The binder covered a patch of a MoaD/ThiS family protein from Nitrososphaerota where several strands and their neighboring loops expose leucine and isoleucine side chains. Glutamates and lysines lay around the edge of this nonpolar surface.

Target sequence: MRVELIGYLKAEAGSEYVEVKVGGGVGLVEALKMLPEKVRKHVIDEETGKPVSGLLILVNGSEVKLSQVYGVKVNEDDIITLIPAIHGGYER

Starting binder, a minibinder of 77 residues: NNNHSSKESARARRILRAILKVLRNRFKEFRDVKDDITLEELAERVRRELKKVDPDSEKGEVLQMLLSVLEELIAEQ

This is the structural model for those sequences.
């Protein structure tokens, strides 16, 4: 599974993408928890185990709303795109 | 010359299409925007719509976020 990175996530990773090995398929949230810590810390809220608020998550070019993330599975051929909030996912 | 929009990378086209889908699904004023729009054309359209909204509103924040991505993709080309 390829995770495309933009903005400060790209800067944190030092790359336009990271590869995550998900095998035969996993839940989207479980896959995001497999991200390297330098990216994951901005993607998963460590207290709730849920994606941070304000994050836009795209699976193969389609938005998955945060209310729907637990109903989504991903596999090795999927391309995930993470678009961070301008202020690191916290409220104004 | 070299400013022809047909030279956009596969990464840029993929993300451009995705941003357009987000905009069409969230905001009615983008529903007439065609799939063949370029990065620069969509960024200019988002700038115009952003001038009409409170930048501190939810819509203003989403438009600014997506504009920042479009500008980054343009700079990557």
């Amino acid at each position: 599974m390829r995770v495309e990175l933009i903005g400060y996530l790209k800067a944190e990773a030092g790359s336009e993408y990271v590869e995550v090995k998900v095998g035969g398929g996993v839940g989207l949230v479980e896959a995001l928890k497999m991200l390297p810590e330098k990216v994951r810390k901005h993607v998963i809220d460590e207290e709730t185990g849920k994606p941070v608020s304000g994050l836009l998550i795209l699976v193969n070019g389609s938005e998955v709303k945060l209310s729907q993330v637990y109903g989504v599975k991903v596999n090795e051929d999927d391309i995930i795109t993470l678009i961070p909030a301008i202020h690191g996912g916290y409220e104004r | 010359n070299n400013n022809h929009s047909s030279k956009e990378s596969a990464r840029a086209r993929r993300i451009l299409r995705a941003i357009l889908k987000v905009l069409r699904n969230r905001f009615k004023e983008f529903r007439d925007v065609k799939d063949d729009i370029t990065l620069e054309e969509l960024a200019e359209r988002v700038r115009r719509e952003l001038k009409k909204v409170d930048p501190d509103s939810e819509k203003g924040e989403v438009l600014q976020m997506l504009l920042s991505v479009l500008e980054e993709l343009i700079a990557e080309q």

All structures here were modeled, so every effect on binding should be read as a prediction rather than a measurement.

Two binder helices met the target. On helix 2, I15, A18 and V22 lay against the target's I6, T81, L58, G61 and E63, while R11, R14 and R26 formed salt bridges with its E16, E4 and E63, respectively. On helix 4, M65 and V69 covered the target's L56, I83, A85, I86 and I6, and E72 and E76 paired with its K10. Each candidate was made from the best design so far, called the reference, and compared with it. The starting binder was the first reference.

Introduced into the reference, R11E and A18E produced a large loss in predicted binding. The binder's R11 had paired with target E16 and hydrogen-bonded to the backbone of L5 and E16, while its A18 had rested on target L58 and G61. The candidate could not be placed reliably, so its new contacts were unknown. A glutamate facing E16 would swap attraction for repulsion, and another beside L58 would bring charge to a nonpolar spot. Either could have been responsible.

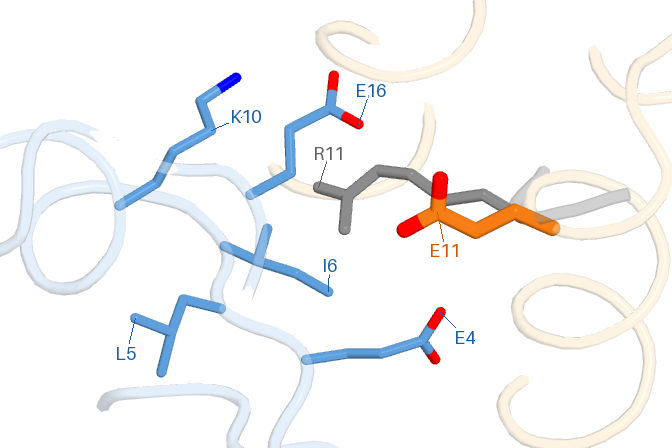
R11E laid onto the reference pose near target L5, K10 and E16, with the old side chain in gray, the new one in orange and target residues in blue. The close-ups each come from a single predicted structure, whose polar contacts are dashed; the text goes by what most predictions agree on, which may be fewer bonds.

Predicted binding strength for the I15E, K21F candidate was far lower than for the reference. The binder's I15 had sat against target I6 and T81, whereas its K21 only grazed G61 and S62. No dependable pose emerged. The cost of burying a carboxylate beside I6, near the acidic E4, was a plausible cause, though the phenylalanine may have contributed.

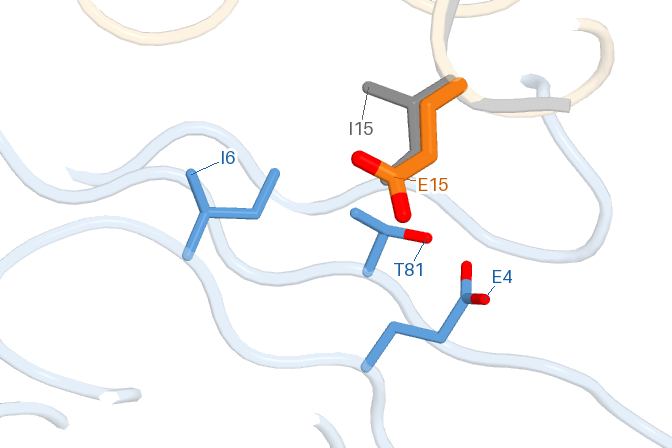
I15E superimposed on the reference pose, with target E4, I6 and T81.

Benchmarked against the reference, the A18K, R26Q candidate ranked far lower for predicted binding. A long, charged side chain replaced the small alanine over target L58 and G61, and a neutral amide replaced the arginine that paired with target E63. With the placement uncertain, the two effects could not be separated.

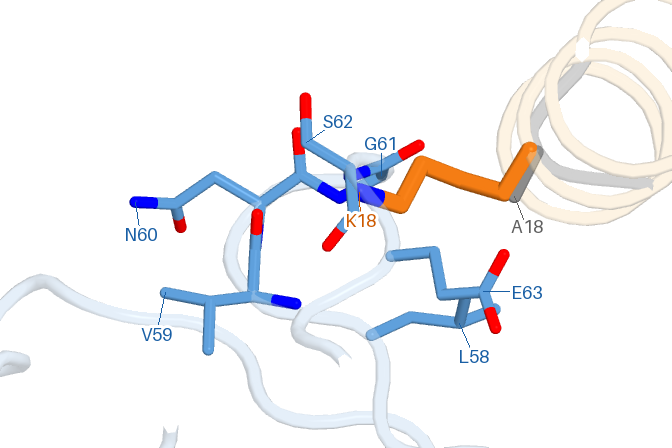
A18K overlaid on the reference pose beside target L58, G61, S62 and E63.

The L66A candidate was predicted to bind about as well as the reference. The binder's leucine had only brushed target L56, and the alanine only brushed I86. The pose shifted: binder R14 reached target G61, while A18 left G61, M65 left L56, and R26 lost its salt bridge with E63. The rearrangement apparently cost little overall, and the reference stayed unchanged.

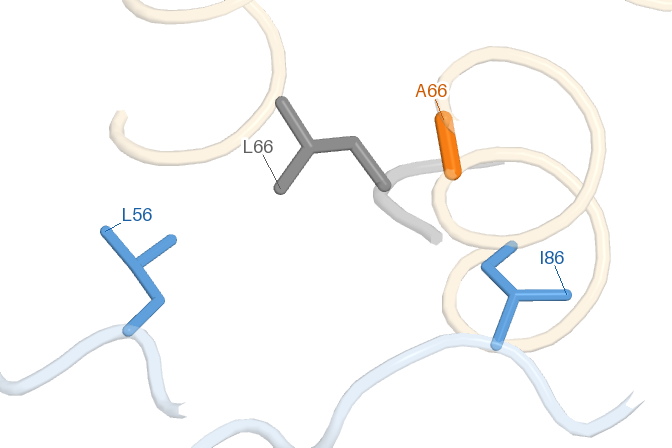
L66A with target L56 and I86.

With R11N and M65F on the binder, predicted affinity fell sharply relative to the reference. Asparagine lacks the charge and reach with which R11 engaged target E16. Phenylalanine is more rigid than the methionine that had spread over target L56, I83, A85 and I86, and may have fitted poorly. The model gave no trustworthy arrangement in which to check either idea.

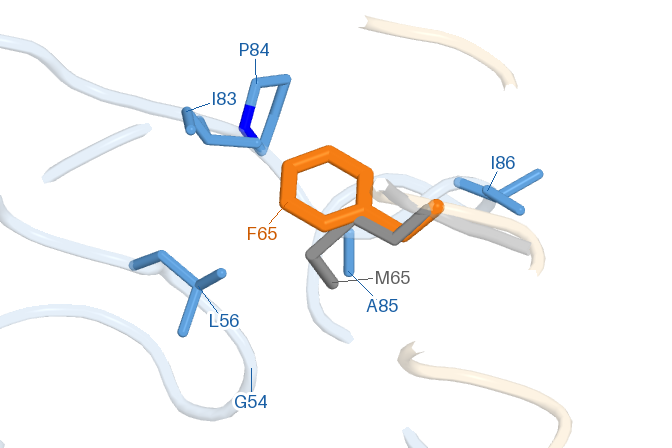
M65F laid onto the reference pose among target L56, I83, A85 and I86.

Added to the reference, D56W and E76I produced no net change in predicted binding. The binder's loop residue D56 had no lasting target contact, and the tryptophan reached target G88. The isoleucine gave up E76's salt bridge with target K10, but also removed a negative charge near target E16. Elsewhere, binder R11 lost its salt bridge with E16 and L66 settled against target L56. Gains and losses may have canceled, and neither edit was kept.

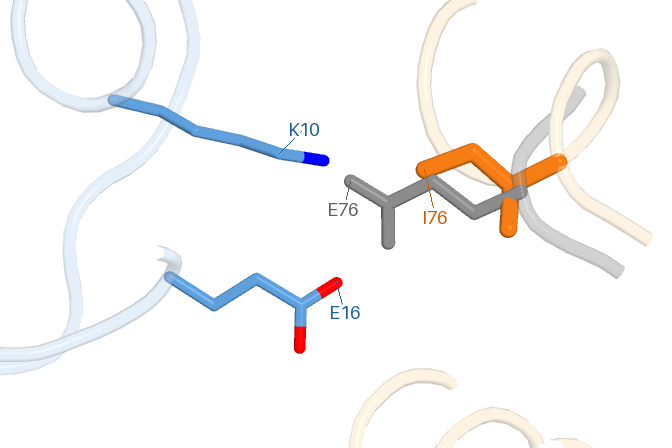
E76I beside target K10 and E16.

Binding strength for the I15L candidate was predicted to be higher than for the reference. The leucine kept the contact with target I6 but not the one with T81. Binder L66 now rested on target L56, and R14 moved off target I79. These contacts did not clearly explain the gain, though moving the side chain's branch away from the backbone may have let the helix sit more comfortably. I15L became the reference.

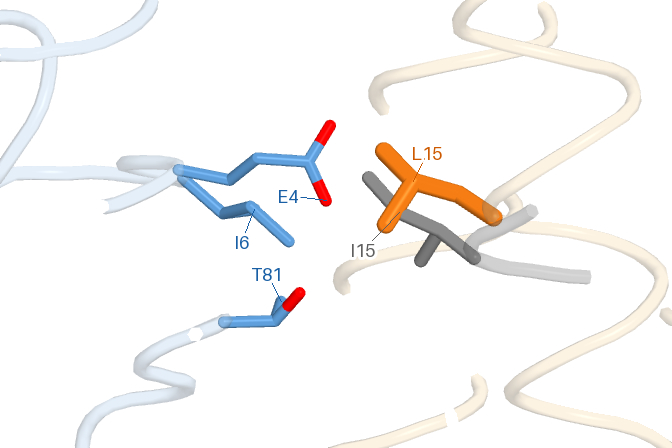
I15L with target E4, I6 and T81.

Against this reference, the R11Y, L15F candidate ranked lower for predicted binding. The tyrosine kept a hydrogen bond to the backbone of target L5 and still lay against E16, but lost the salt bridges that R11 made in this reference with E4 and E16. The phenylalanine spread beyond target I6 to E4, L5, T81 and I83. Broader contact therefore did not ensure a better design, whether the cost came from the lost charge or from the bulky ring.

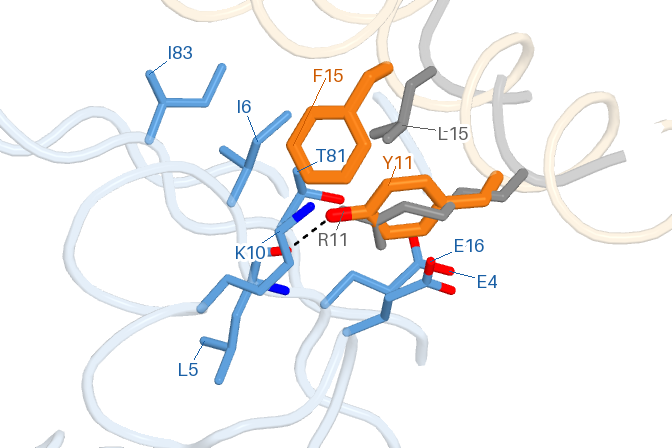
R11Y and L15F among target E4, L5, I6, E16, T81 and I83.

The R11I, R14D candidate was expected to bind far less avidly than the reference, and its position on the target was unresolved. Both binder arginines had paired with target E4, and R11 also with E16. Removing both positive charges and adding a negative one probably left this end of helix 2 mismatched with the acidic surface opposite.

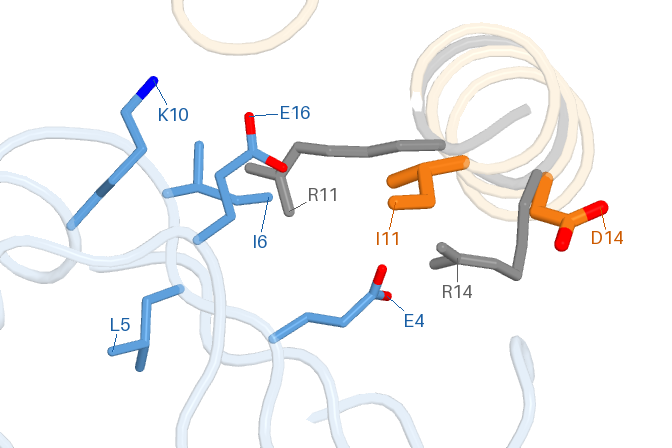
R11I and R14D superimposed on the reference pose near target E4, L5, K10 and E16.

With E61Q on the binder, predicted affinity matched that of the reference. Neither glutamate nor glutamine made a persistent target contact from this helix 4 position, which fitted the neutral result. Binder L15 gained a contact with target E4 and R11 lost its hydrogen bond to the E16 backbone. The reference was retained.

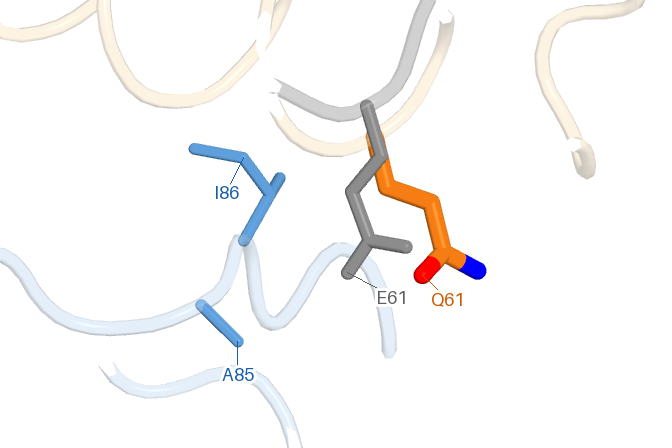
E61Q with target A85 and I86.

Introduced into the reference, L15N produced a large loss in predicted binding. The asparagine hydrogen-bonded to target E4 but gave up the leucine's contact with I6. Because this edit came alone, it showed directly that the position mattered. A polar group that is easily satisfied by water was probably a poor exchange for covering a nonpolar side chain, a reading that also fitted the earlier candidate containing I15E.

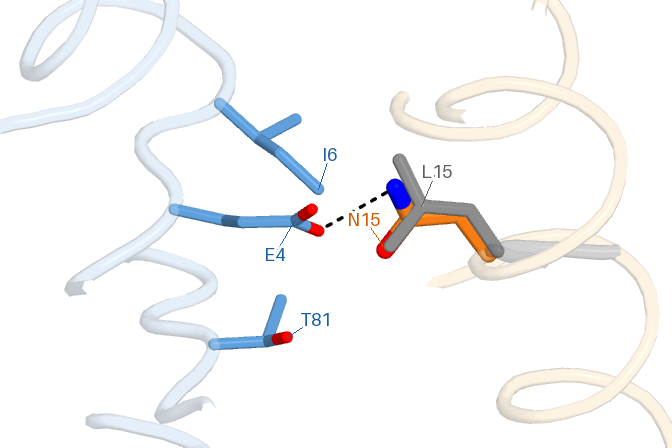
L15N with target E4, I6 and T81.

Computed binding strength for the E72Y candidate was lower than for the reference. The binder's glutamate had hydrogen-bonded to the backbone of target G7 and formed a salt bridge with K10. The tyrosine instead leaned on target I6 and made a hydrogen bond to K10, while binder R11 lost its bond to the E16 backbone. A large neutral ring seemed to suit this edge less well than a carboxylate did.

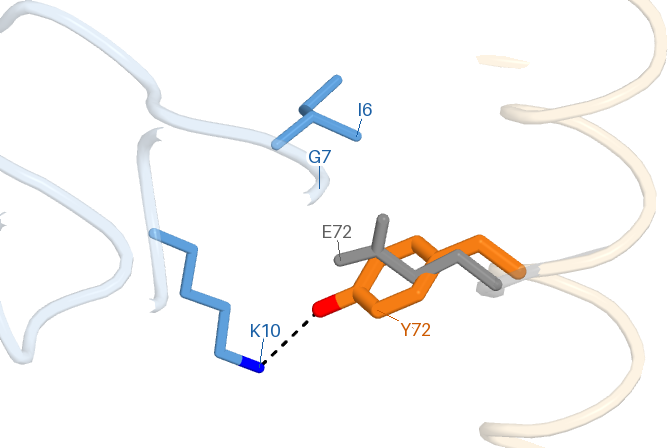
E72Y beside target I6, G7 and K10.

Benchmarked against the reference, the A18Y, M65I candidate ranked equally for predicted binding. The tyrosine added target L58 to the alanine's contact with G61. The isoleucine kept the methionine's contacts with target L56, I83 and A85 but did not reach I86, and binder V69 came away from I83. The pair was not kept, but it suggested that position 18 had room for a large side chain.

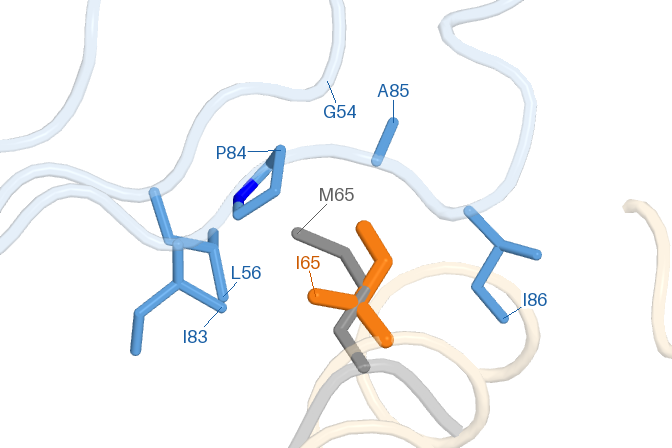
M65I among target L56, I83, A85 and I86.

The E61Q, V69A candidate was predicted to bind more avidly than the reference. The glutamine again stayed clear of the target. The alanine kept the valine's contact with target I6 and lost the one with I83, while binder L15 reached target T81 and E72 reached I6. Since E61Q alone had been neutral on the same reference, the gain pointed to V69A, alone or in concert with it. A smaller side chain may have let its neighbors settle closer. Both edits joined I15L in the new reference.

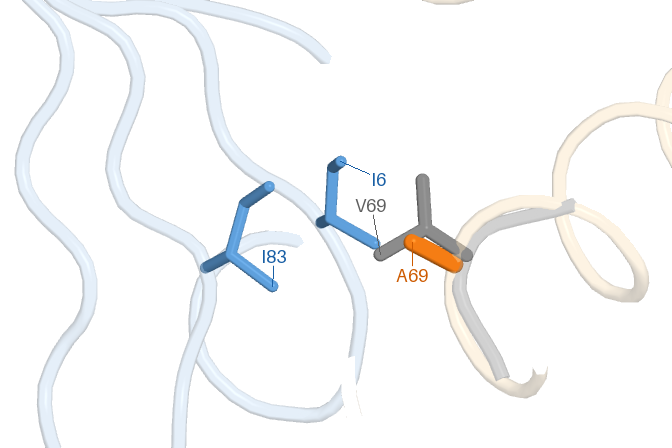
V69A with target I6 and I83.

With S6A on the binder, predicted affinity was level with the reference. This helix 1 position had no regular contact with the target as either serine or alanine, so little effect was to be expected. The serine was retained.

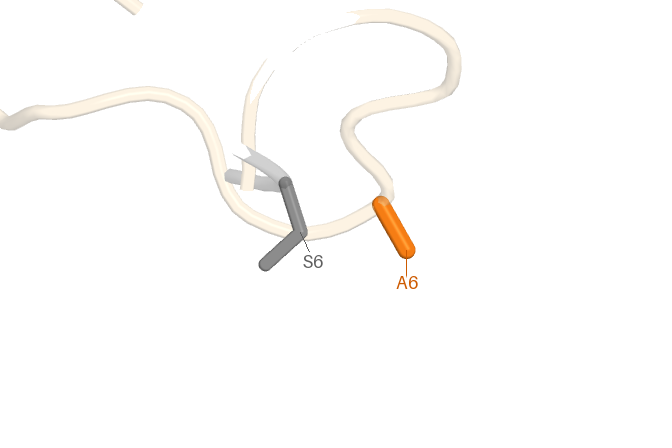
S6A with the old binder laid onto the new pose and no target residue close enough to draw.

Added to the reference, A18R and M65I produced a gain in predicted binding. Where the alanine had touched only target G61, the arginine lay along L58, G61 and T81, hydrogen-bonded to T81 and formed a salt bridge with E4. An arginine can cover nonpolar surface with its stem while its tip reaches polar partners. The isoleucine exchanged target I86 for G54 and I83, keeping L56 and A85, and binder L66 also reached I83.

The gain came even though binder E72 lost its hydrogen bond to target G7 and its salt bridge with K10, so those bonds were evidently not indispensable. M65I had earlier been part of a neutral pair, but with a different partner and reference, so neither edit could take sole credit. Both were carried into the new reference.

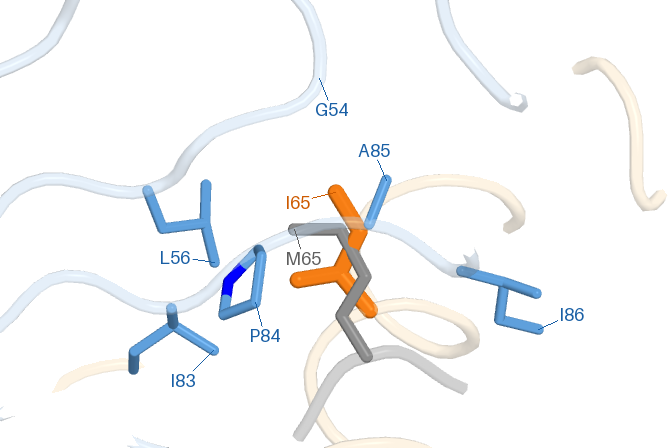
M65I among target G54, L56, I83, A85 and I86.

Binding strength for the I65V, S68H candidate was modeled as level with the reference. The shorter valine kept target L56 and touched I86, but lost G54, I83 and A85. The histidine rested against target I86 as the serine had, and binder L73 gained a contact with target I6. This region seemed to tolerate some redistribution of contacts, and the reference stood.

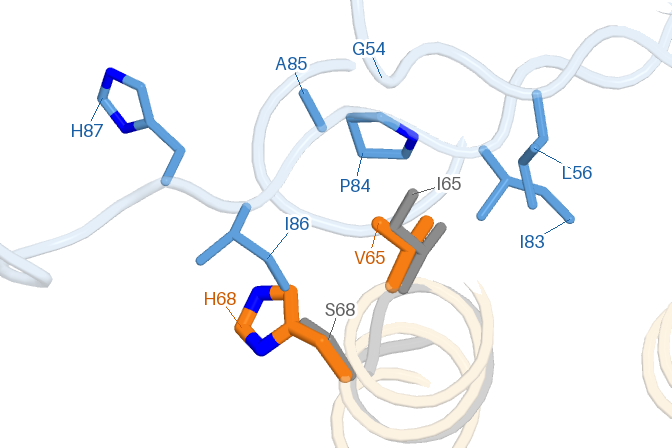
I65V and S68H near target L56, I83, A85, I86 and H87.

Compared with the reference, the R26N, L66F candidate ranked far lower for predicted binding and had no convincing pose. Asparagine removed the charge that paired binder R26 with target E63. Phenylalanine added bulk where binder L66 now fitted against target L56 and I83. Crowding, the missing charge or both could have been the cause.

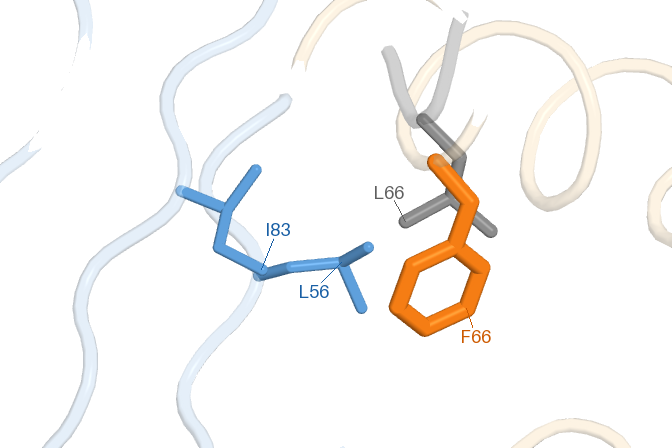
L66F overlaid on the reference pose with target L56 and I83.

The R26Q, I65L candidate was expected to bind far less avidly than the reference. The glutamine made a hydrogen bond to target E63 in place of the salt bridge. The leucine kept target G54 and A85 but lost the nonpolar L56 and I83. Binder R18 also came away from target L58 and G61 and lost its hydrogen bond to T81. New polar links, from binder K21 to the target's N60 backbone and from binder E58 to target K65, apparently did not compensate. Either edit could have unsettled the interface, and both were dropped.

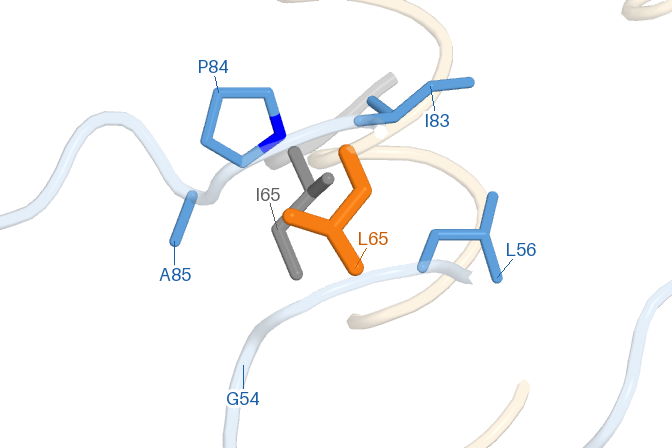
I65L among target G54, L56, I83 and A85.

The best design overall carried I15L, A18R, E61Q, M65I and V69A. It ranked far above the starting binder for predicted binding, and its interface was modeled with confidence.

Final sequence: NNNHSSKESARARRLLRRILKVLRNRFKEFRDVKDDITLEELAERVRRELKKVDPDSEKGQVLQILLSALEELIAEQ

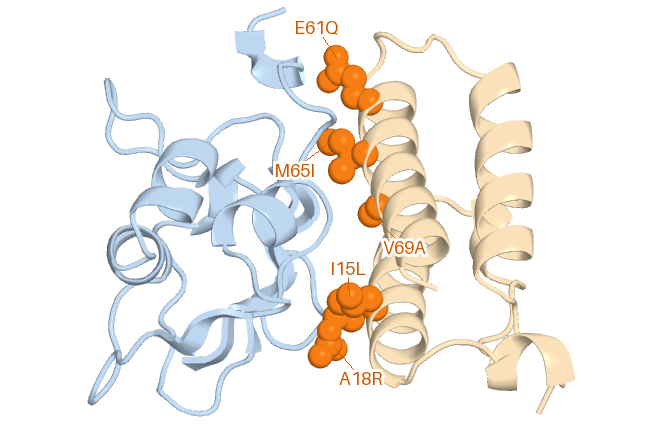
The whole final complex, with the target in pale blue, the binder in pale orange and the side chains that differ from the start as orange spheres.

For this target, the predictions favored a closely fitted nonpolar center with charged partners around it. The clearest preference was at binder position 15, over target I6, where leucine did better than isoleucine and asparagine did far worse. On helix 4, they favored a small alanine at 69, also against I6, and aliphatic side chains at 65 and 66 over target L56 and I83. Methionine, isoleucine and valine were all workable at 65, whereas leucine or phenylalanine there, and phenylalanine at 66, appeared only in pairs that fared badly.

Along helix 2, the predictions favored arginines at binder positions 11, 14, 18 and 26, facing the target's E16, E4 and E63, with R18 also covering L58 and bonding to T81. Every candidate that replaced R11, R14 or R26 ranked lower, although each carried a second edit and individual salt bridges sometimes lapsed without a net cost. Near target G7 and K10, glutamate was preferred to tyrosine at binder position 72, while the edits at 6 and 61 made no difference alone. The changes to avoid, on these predictions, were polar side chains at 15, acidic ones facing the target's glutamates, and aromatic bulk added merely to touch more surface.